User: The target is the histidine kinase domain of Escherichia coli NarX, a nitrate/nitrite sensor: TIARELHDSIAQSLSCMKMQVSCLQMQGDALPESSRELLSQIRNELNASWAQLRELLTTFRLQLTEPGLRPALEASCEEYSAKFGFPVKLDYQLPPRLVPSHQAIHLLQIAREALSNALKHSQASEVVVTVAQNDNQVKLTVQDNGCGVPENAIRSNHYGMIIMRDRAQSLRGDCRVRRRESGGTEVVVTFIPEK

The starting binder is a nanobody: EVQLVESGGGLVQPGRSLTLSCAASGFTIENSVMGWYRQAPGKQRELVAAIVKDVPIIADSVKGRFTISRDNAKNSIYLQMNSLRPEDTALYYCARLEPFDDDDEPNVWGQGTQVTVSS

A model of the two together, with the target as the first chain:
Amino acid sequence: TIARELHDSIAQSLSCMKMQVSCLQMQGDALPESSRELLSQIRNELNASWAQLRELLTTFRLQLTEPGLRPALEASCEEYSAKFGFPVKLDYQLPPRLVPSHQAIHLLQIAREALSNALKHSQASEVVVTVAQNDNQVKLTVQDNGCGVPENAIRSNHYGMIIMRDRAQSLRGDCRVRRRESGGTEVVVTFIPEK
Amino acid sequence: EVQLVESGGGLVQPGRSLTLSCAASGFTIENSVMGWYRQAPGKQRELVAAIVKDVPIIADSVKGRFTISRDNAKNSIYLQMNSLRPEDTALYYCARLEPFDDDDEPNVWGQGTQVTVSS
């Protein structure tokens, strides 16, 4: 749609600018302190602009062009399937409109962070996203069959744990990352959907 | 499986040209930010060039001498290196990048191809 095309154009420009700033920052102490400070400020503004762009697109997907959590997860799985080179499987077992938009945004962002971590770190050949309800709780899992997260990394800030944990707090839920017995990593998010 | 395979490195004389190739498999480069990094002995790995869709980004140290290009049909990127200097001697890596990811690091690396510039 027009909104997606506009998002892609802006995202490309922000990516180009971020890479240009990164190239300049590699000069390090060869740059004056004021230049290093300005580059850091520009980098921060680019990160903030990107976050705003992602939030806007997610809002459109959930409200206007792709209503509901299911289509947004389907789109994310399709995007990551292209990056992985194999299909990311989605097992979506929730009734429609169970998760309101303000919670769906956070859940989608956790799912996307988990998929990004699997892409960067797992060397997996299979990734499965499952969303189901048990009593009053919604449970989302992202599982891969890769090399698995080291036990000590689970307790550190690695693998985007801070971001996922902060999102889970916004859901008033819980997010855990663990090594699977069968091999690979599992990210589990649980929360109670609001009315 | 996702892989990046570099080729085209070798020994060249100063002032000459060399083209590096990187073939991607297991994913489509059209939807990714791709780049070239290099690591000289005793130095940190540094970004040399990146390409965002069709927009090249070239590090200042090689601007005017190096260019990057992408061929979506061959699922490959290239680094054209002209006017090579001894300080360009390094192990060159092809990489897939996520510029706004939390750690700002490439998520896929090739094995690298050696470029040596000497008399």

Where does it sit?

Model: All structures and outcomes here are computed, not measured. Numbering runs sequentially along each chain. The binder's CDR2 loop lies against a target helix, from Gln12 to Gln20. In CDR3, Phe100 nestles among target Leu14, Leu46 and Trp50, while acidic side chains pair with target Lys18, Arg43, Lys83 and Lys120.

User: What comes of the binder edits Gly26 to His, Glu98 to Tyr and Pro99 to Ala?

Model: They are predicted to impair binding severely, so the start remains the running best. Gly26, in CDR1, only grazes the target, but Glu98 forms a salt bridge with target Lys83, and Pro99 rests against target Ser15 and Met19. Disturbing CDR3 may be the cost, though the variant has no reliable pose to confirm it.

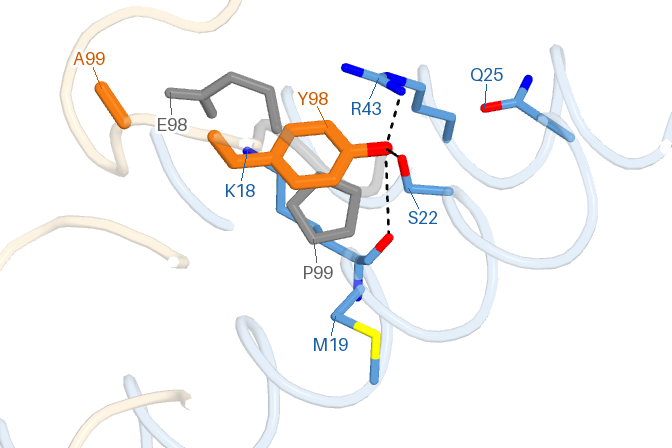
Glu98 to Tyr and Pro99 to Ala near target Lys18 and Met19, with the old binder overlaid on the new pose (old side chains gray, new orange, target blue). Throughout, dashed lines are the polar contacts of just the one model drawn; the text goes by what most predictions agree on, which may be fewer bonds.

User: And Arg96 to Ile, in CDR3?

Model: It underperforms in silico and is dropped. Arg96 hydrogen-bonds to the backbone of target Lys83, which an isoleucine side chain cannot do. That is a plausible cause, but the variant's placement is uncertain.

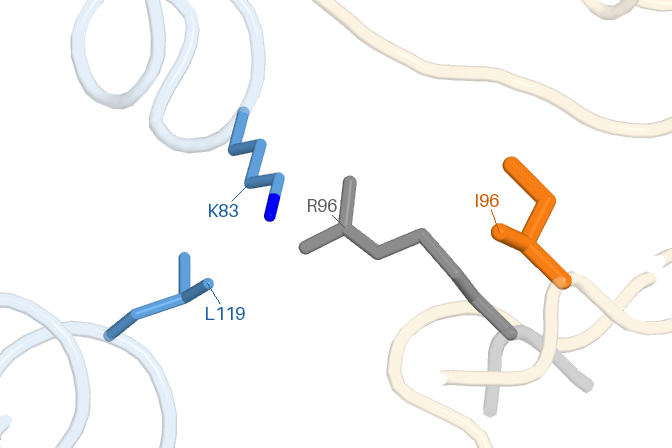
Arg96 to Ile near target Lys83 and Leu119.

User: What about Val55 to Arg, in CDR2?

Model: This is predicted to improve binding slightly and becomes the running best. Both side chains lie against target Cys16, so the contacts don't explain the gain.

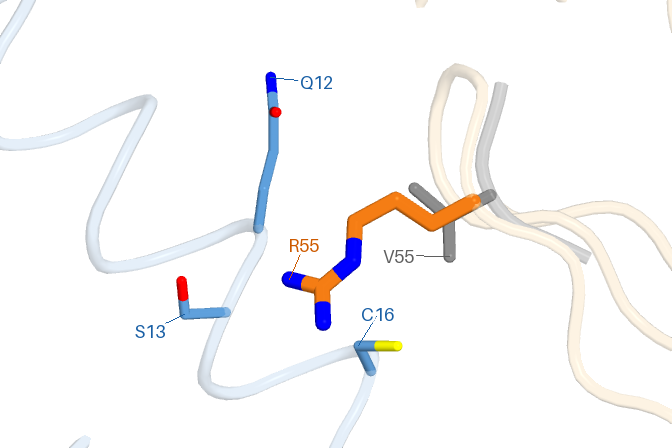
Val55 to Arg near target Gln12, Ser13 and Cys16.

User: How do Pro99 to Leu, Asp103 to Pro and Glu105 to Asp fare?

Model: These CDR3 edits are predicted to stabilize the complex, and all carry forward. Position 99 trades target Lys18 and Met19 for Gln12 and Ser15. Asp103 only skims the target, whereas Pro103 settles against its Met19, Ser22 and Met26. Asp105 brushes target Lys120 and His121, where Glu105 has no lasting contact. The pose shifts, and binder Arg55 gains a hydrogen bond to target Ser13. Proline's nonpolar ring may suit the methionines, but no edit can be credited alone.

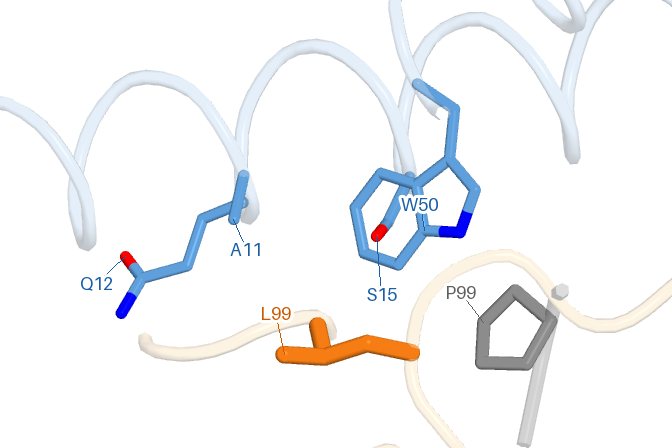
Pro99 to Leu near target Gln12 and Ser15, with the old binder overlaid on the new pose.

User: What of Arg96 to Trp, with Glu98, Phe100 and Asp101 each to Gln?

Model: The set underperforms badly in silico and is discarded. Trp96 loses the hydrogen bond to target Lys83, and Gln98 and Gln101 give up salt bridges to target Lys83 and Lys120. Gln100 still touches target Trp50, but not Leu14 or Leu46. Lost charge pairing and lost nonpolar packing may both contribute.

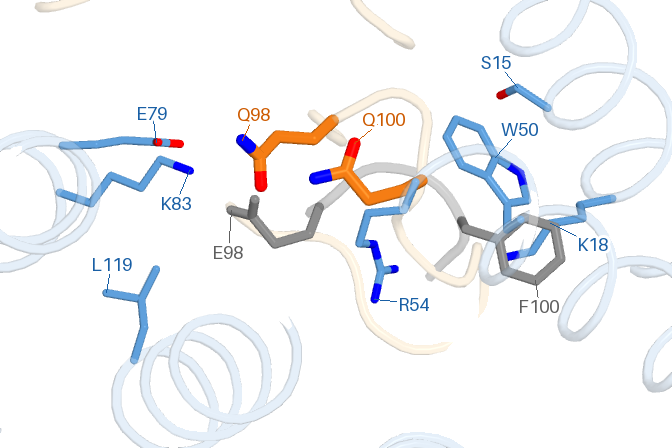
Phe100 to Gln and Glu98 to Gln near target Lys18, Trp50 and Lys83.

User: And Lys53 to Gly, Ile57 to Phe, Ile58 to Tyr and Leu99 to Val?

Model: Predicted binding is about the same, so the running best stands. In CDR2, Gly53 nearly lets go of target Gln12, Phe57 covers the same residues as isoleucine, and Tyr58 just reaches target Cys23. Position 99 moves from target Gln12 and Ser15 to Ala11 and Trp50. Gains and losses may cancel.

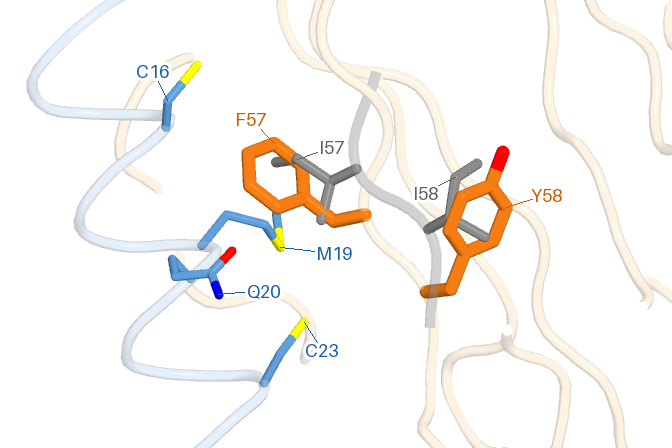
Ile57 to Phe and Ile58 to Tyr near target Cys16, Met19, Gln20 and Cys23.

User: What does Phe100 to Met do alone?

Model: It is predicted to destabilize the complex and is not kept. Methionine touches target Ala11 and Trp50 but gives up the ring's packing against Leu14, Lys18, Leu46 and Asn47. The flexible chain seems to fill this pocket less securely.

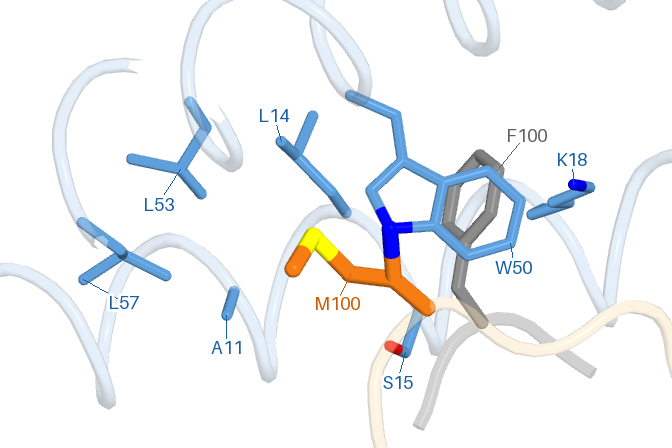
Phe100 to Met near target Ala11, Leu14 and Trp50.

User: And Phe100 to Trp?

Model: This also underperforms in silico, so phenylalanine stays. Tryptophan lies against target His7, Ala11, Trp50 and Arg54, without the backbone hydrogen bonds to Ser15 and Lys18. It may be too bulky for the original spot.

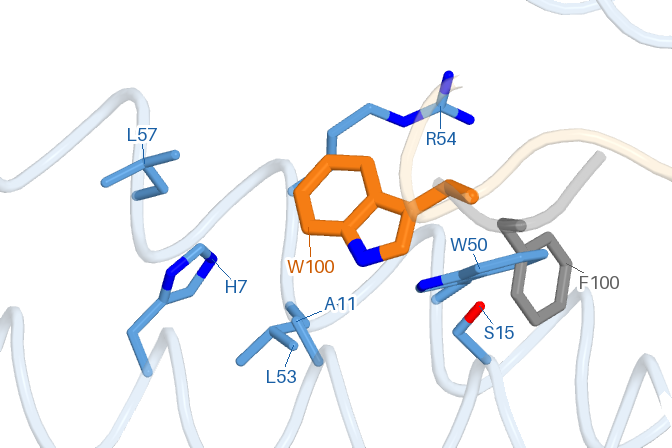
Phe100 to Trp near target His7, Ala11, Trp50 and Arg54.

User: What happens with Pro56 to Thr, Phe100 to Met and Asn107 to Glu?

Model: The trial roughly ties with the running best in silico and is not adopted. Position 56 has no lasting contact either way. Met100 here retains target Leu14, Lys18 and Trp50. Glu107 keeps asparagine's contact with target Lys120 and adds Leu119 and a salt bridge to Lys83, perhaps offsetting a cost from methionine.

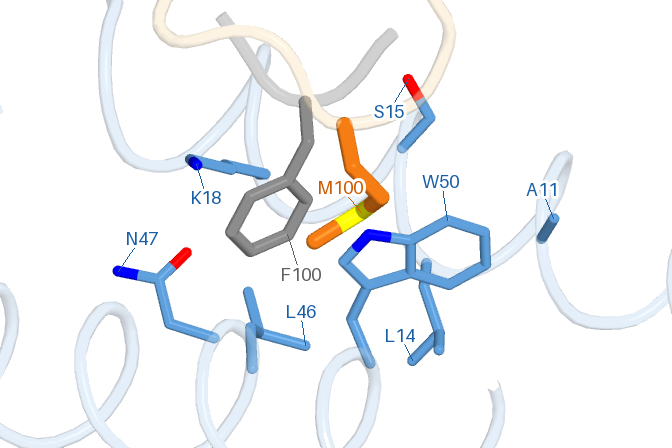
Phe100 to Met near target Leu14, Lys18 and Trp50.

User: How about Asn31 to Arg, Leu97 to Ile and Phe100 to Met?

Model: Together they are predicted to impair binding, and none is kept. Arg31 brings CDR1 a new salt bridge to target Asp8, but sits near the like charge of target Arg4. Ile97 meets target Met19 more fully than leucine does, while Met100 loses packing against target Lys18 and Asn47. Repulsion or the missing ring could outweigh the gains.

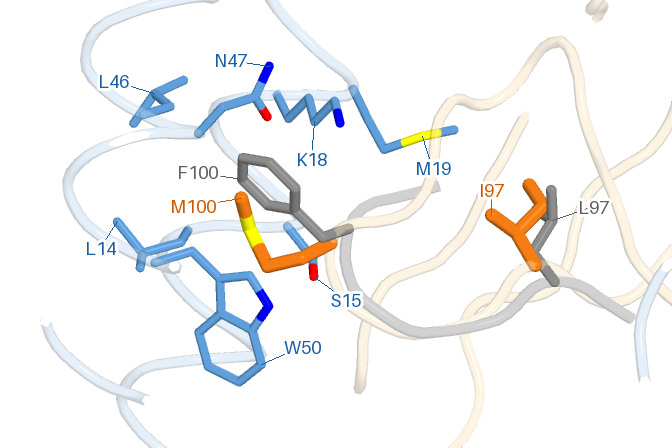
Phe100 to Met and Leu97 to Ile near target Leu14, Met19 and Trp50.

User: And Ile57 to Met?

Model: Predicted stability is essentially unchanged, and isoleucine stays. Methionine keeps target Met19 but leaves Cys16 and Gln20, suggesting a position that tolerates different nonpolar shapes.

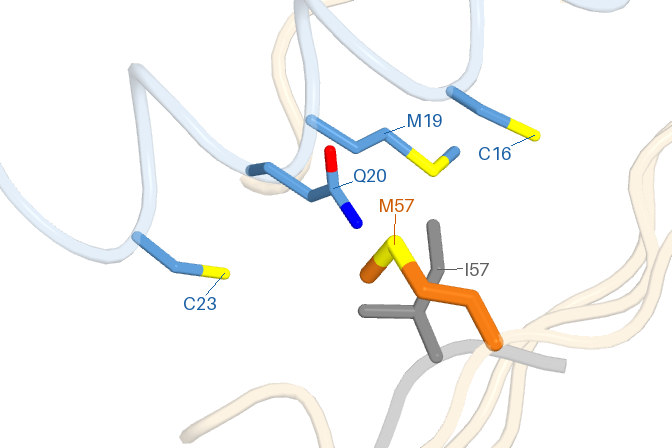
Ile57 to Met near target Cys16, Met19 and Gln20.

User: What about Asn107 to Pro?

Model: The edit is predicted to destabilize the complex and is set aside. Both residues touch target Lys120, but binder Asp101 loses its salt bridge to that lysine. Proline's constrained backbone may reshape CDR3.

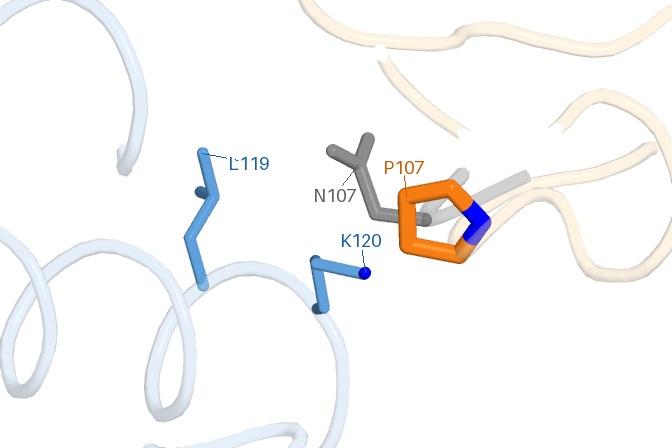
Asn107 to Pro near target Leu119 and Lys120.

User: How do Ile57 to Leu, Glu98 to Ala, Phe100 to Met and Asn107 to Glu fare?

Model: This combination outperforms the running best in silico and replaces it. Leu57 keeps isoleucine's contacts, and Met100 preserves most of phenylalanine's, including target Leu14, Leu46 and Trp50. Ala98 surrenders the salt bridge to target Lys83, and Glu107 takes it over. Removing Glu98 may avoid crowding two acids around one lysine, though no trial isolates this.

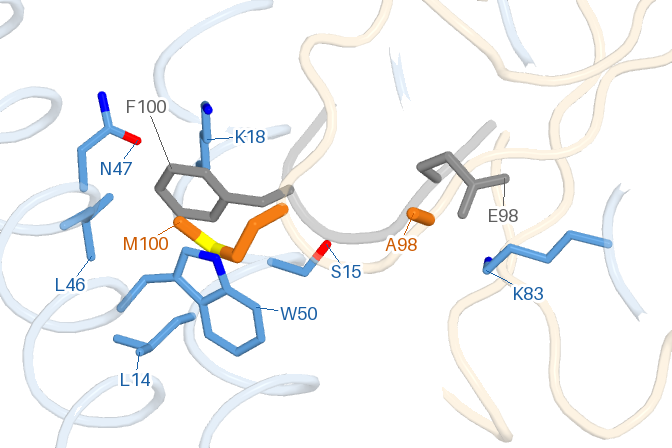
Phe100 to Met and Glu98 to Ala near target Leu14, Trp50 and Lys83.

User: What of Leu99 to Tyr, Met100 to Val and Glu107 to Met?

Model: They are predicted to impair binding sharply and are rejected. No dependable pose emerges, so the reasons are tentative. Tyrosine may crowd target Ala11 and Gln12, where leucine sits, valine may be too short for methionine's pocket, and Met107 cannot form the salt bridge to target Lys83.

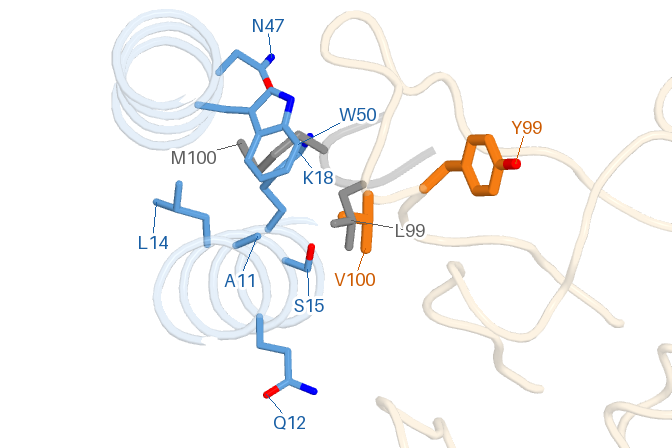
Met100 to Val and Leu99 to Tyr near target Ala11, Gln12 and Trp50.

User: And Leu99 to Val, Met100 to Phe, Asp105 to Glu and Pro106 to Glu?

Model: This trial underperforms by a wide margin in silico, leaving the running best in place. Asp105 bonds to target Lys120 and His121, and neighboring Pro106 may brace the loop, so changing them could upset that arrangement. The variant cannot be placed reliably, however, and the cause remains open.

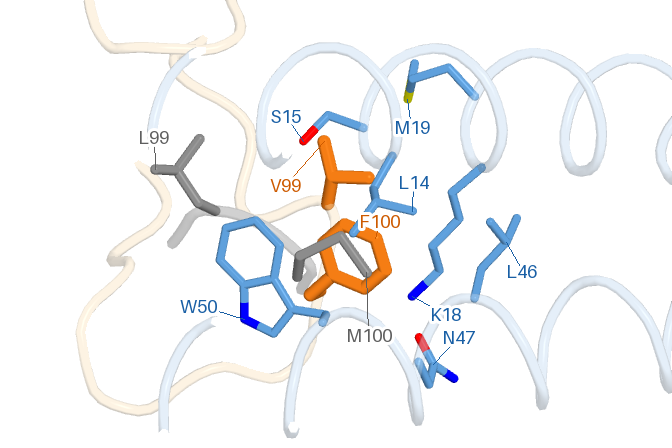
Met100 to Phe and Leu99 to Val near target Leu14, Lys18 and Trp50.

User: Which design is best overall?

Model: The one carrying Arg55, Leu57, Ala98, Leu99, Met100, Pro103, Asp105 and Glu107 far outperforms the start in silico, with moderate confidence in its interface: EVQLVESGGGLVQPGRSLTLSCAASGFTIENSVMGWYRQAPGKQRELVAAIVKDRPLIADSVKGRFTISRDNAKNSIYLQMNSLRPEDTALYYCARLALMDDPDDPEVWGQGTQVTVSS

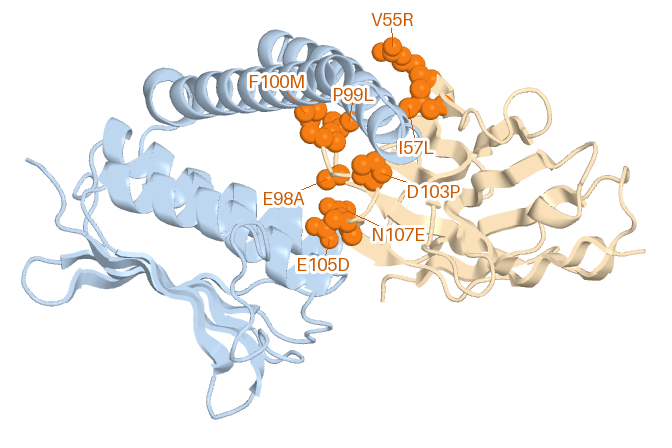
The final complex, with the target pale blue, the binder pale orange and side chains that differ from the start as orange spheres.

User: What does this target want from a binder?

Model: The predictions favor nonpolar packing along the target's helices, flanked by acids. Binder position 100 suits Phe or, with suitable accompanying edits, Met against target Leu14, Leu46 and Trp50. Leu99 and Pro103 extend the packing, and position 57 accepts several nonpolar side chains.

Binder Asp101 and Asp105 pair with target Lys120, Asp102 with target Lys18 and Arg43, and Glu107 with target Lys83. Arginines at 55 and 96 supply hydrogen bonds to target Ser13 and the Lys83 backbone, respectively.

The predictions argue against Ile at 96, Trp at 100, Met at 100 as a lone edit, and Pro at 107. Less certainly, since the edits come in groups, they disfavor a polar or short side chain at 100, changing Asp105 and Pro106 together, and leaving target Lys83 without an acidic partner.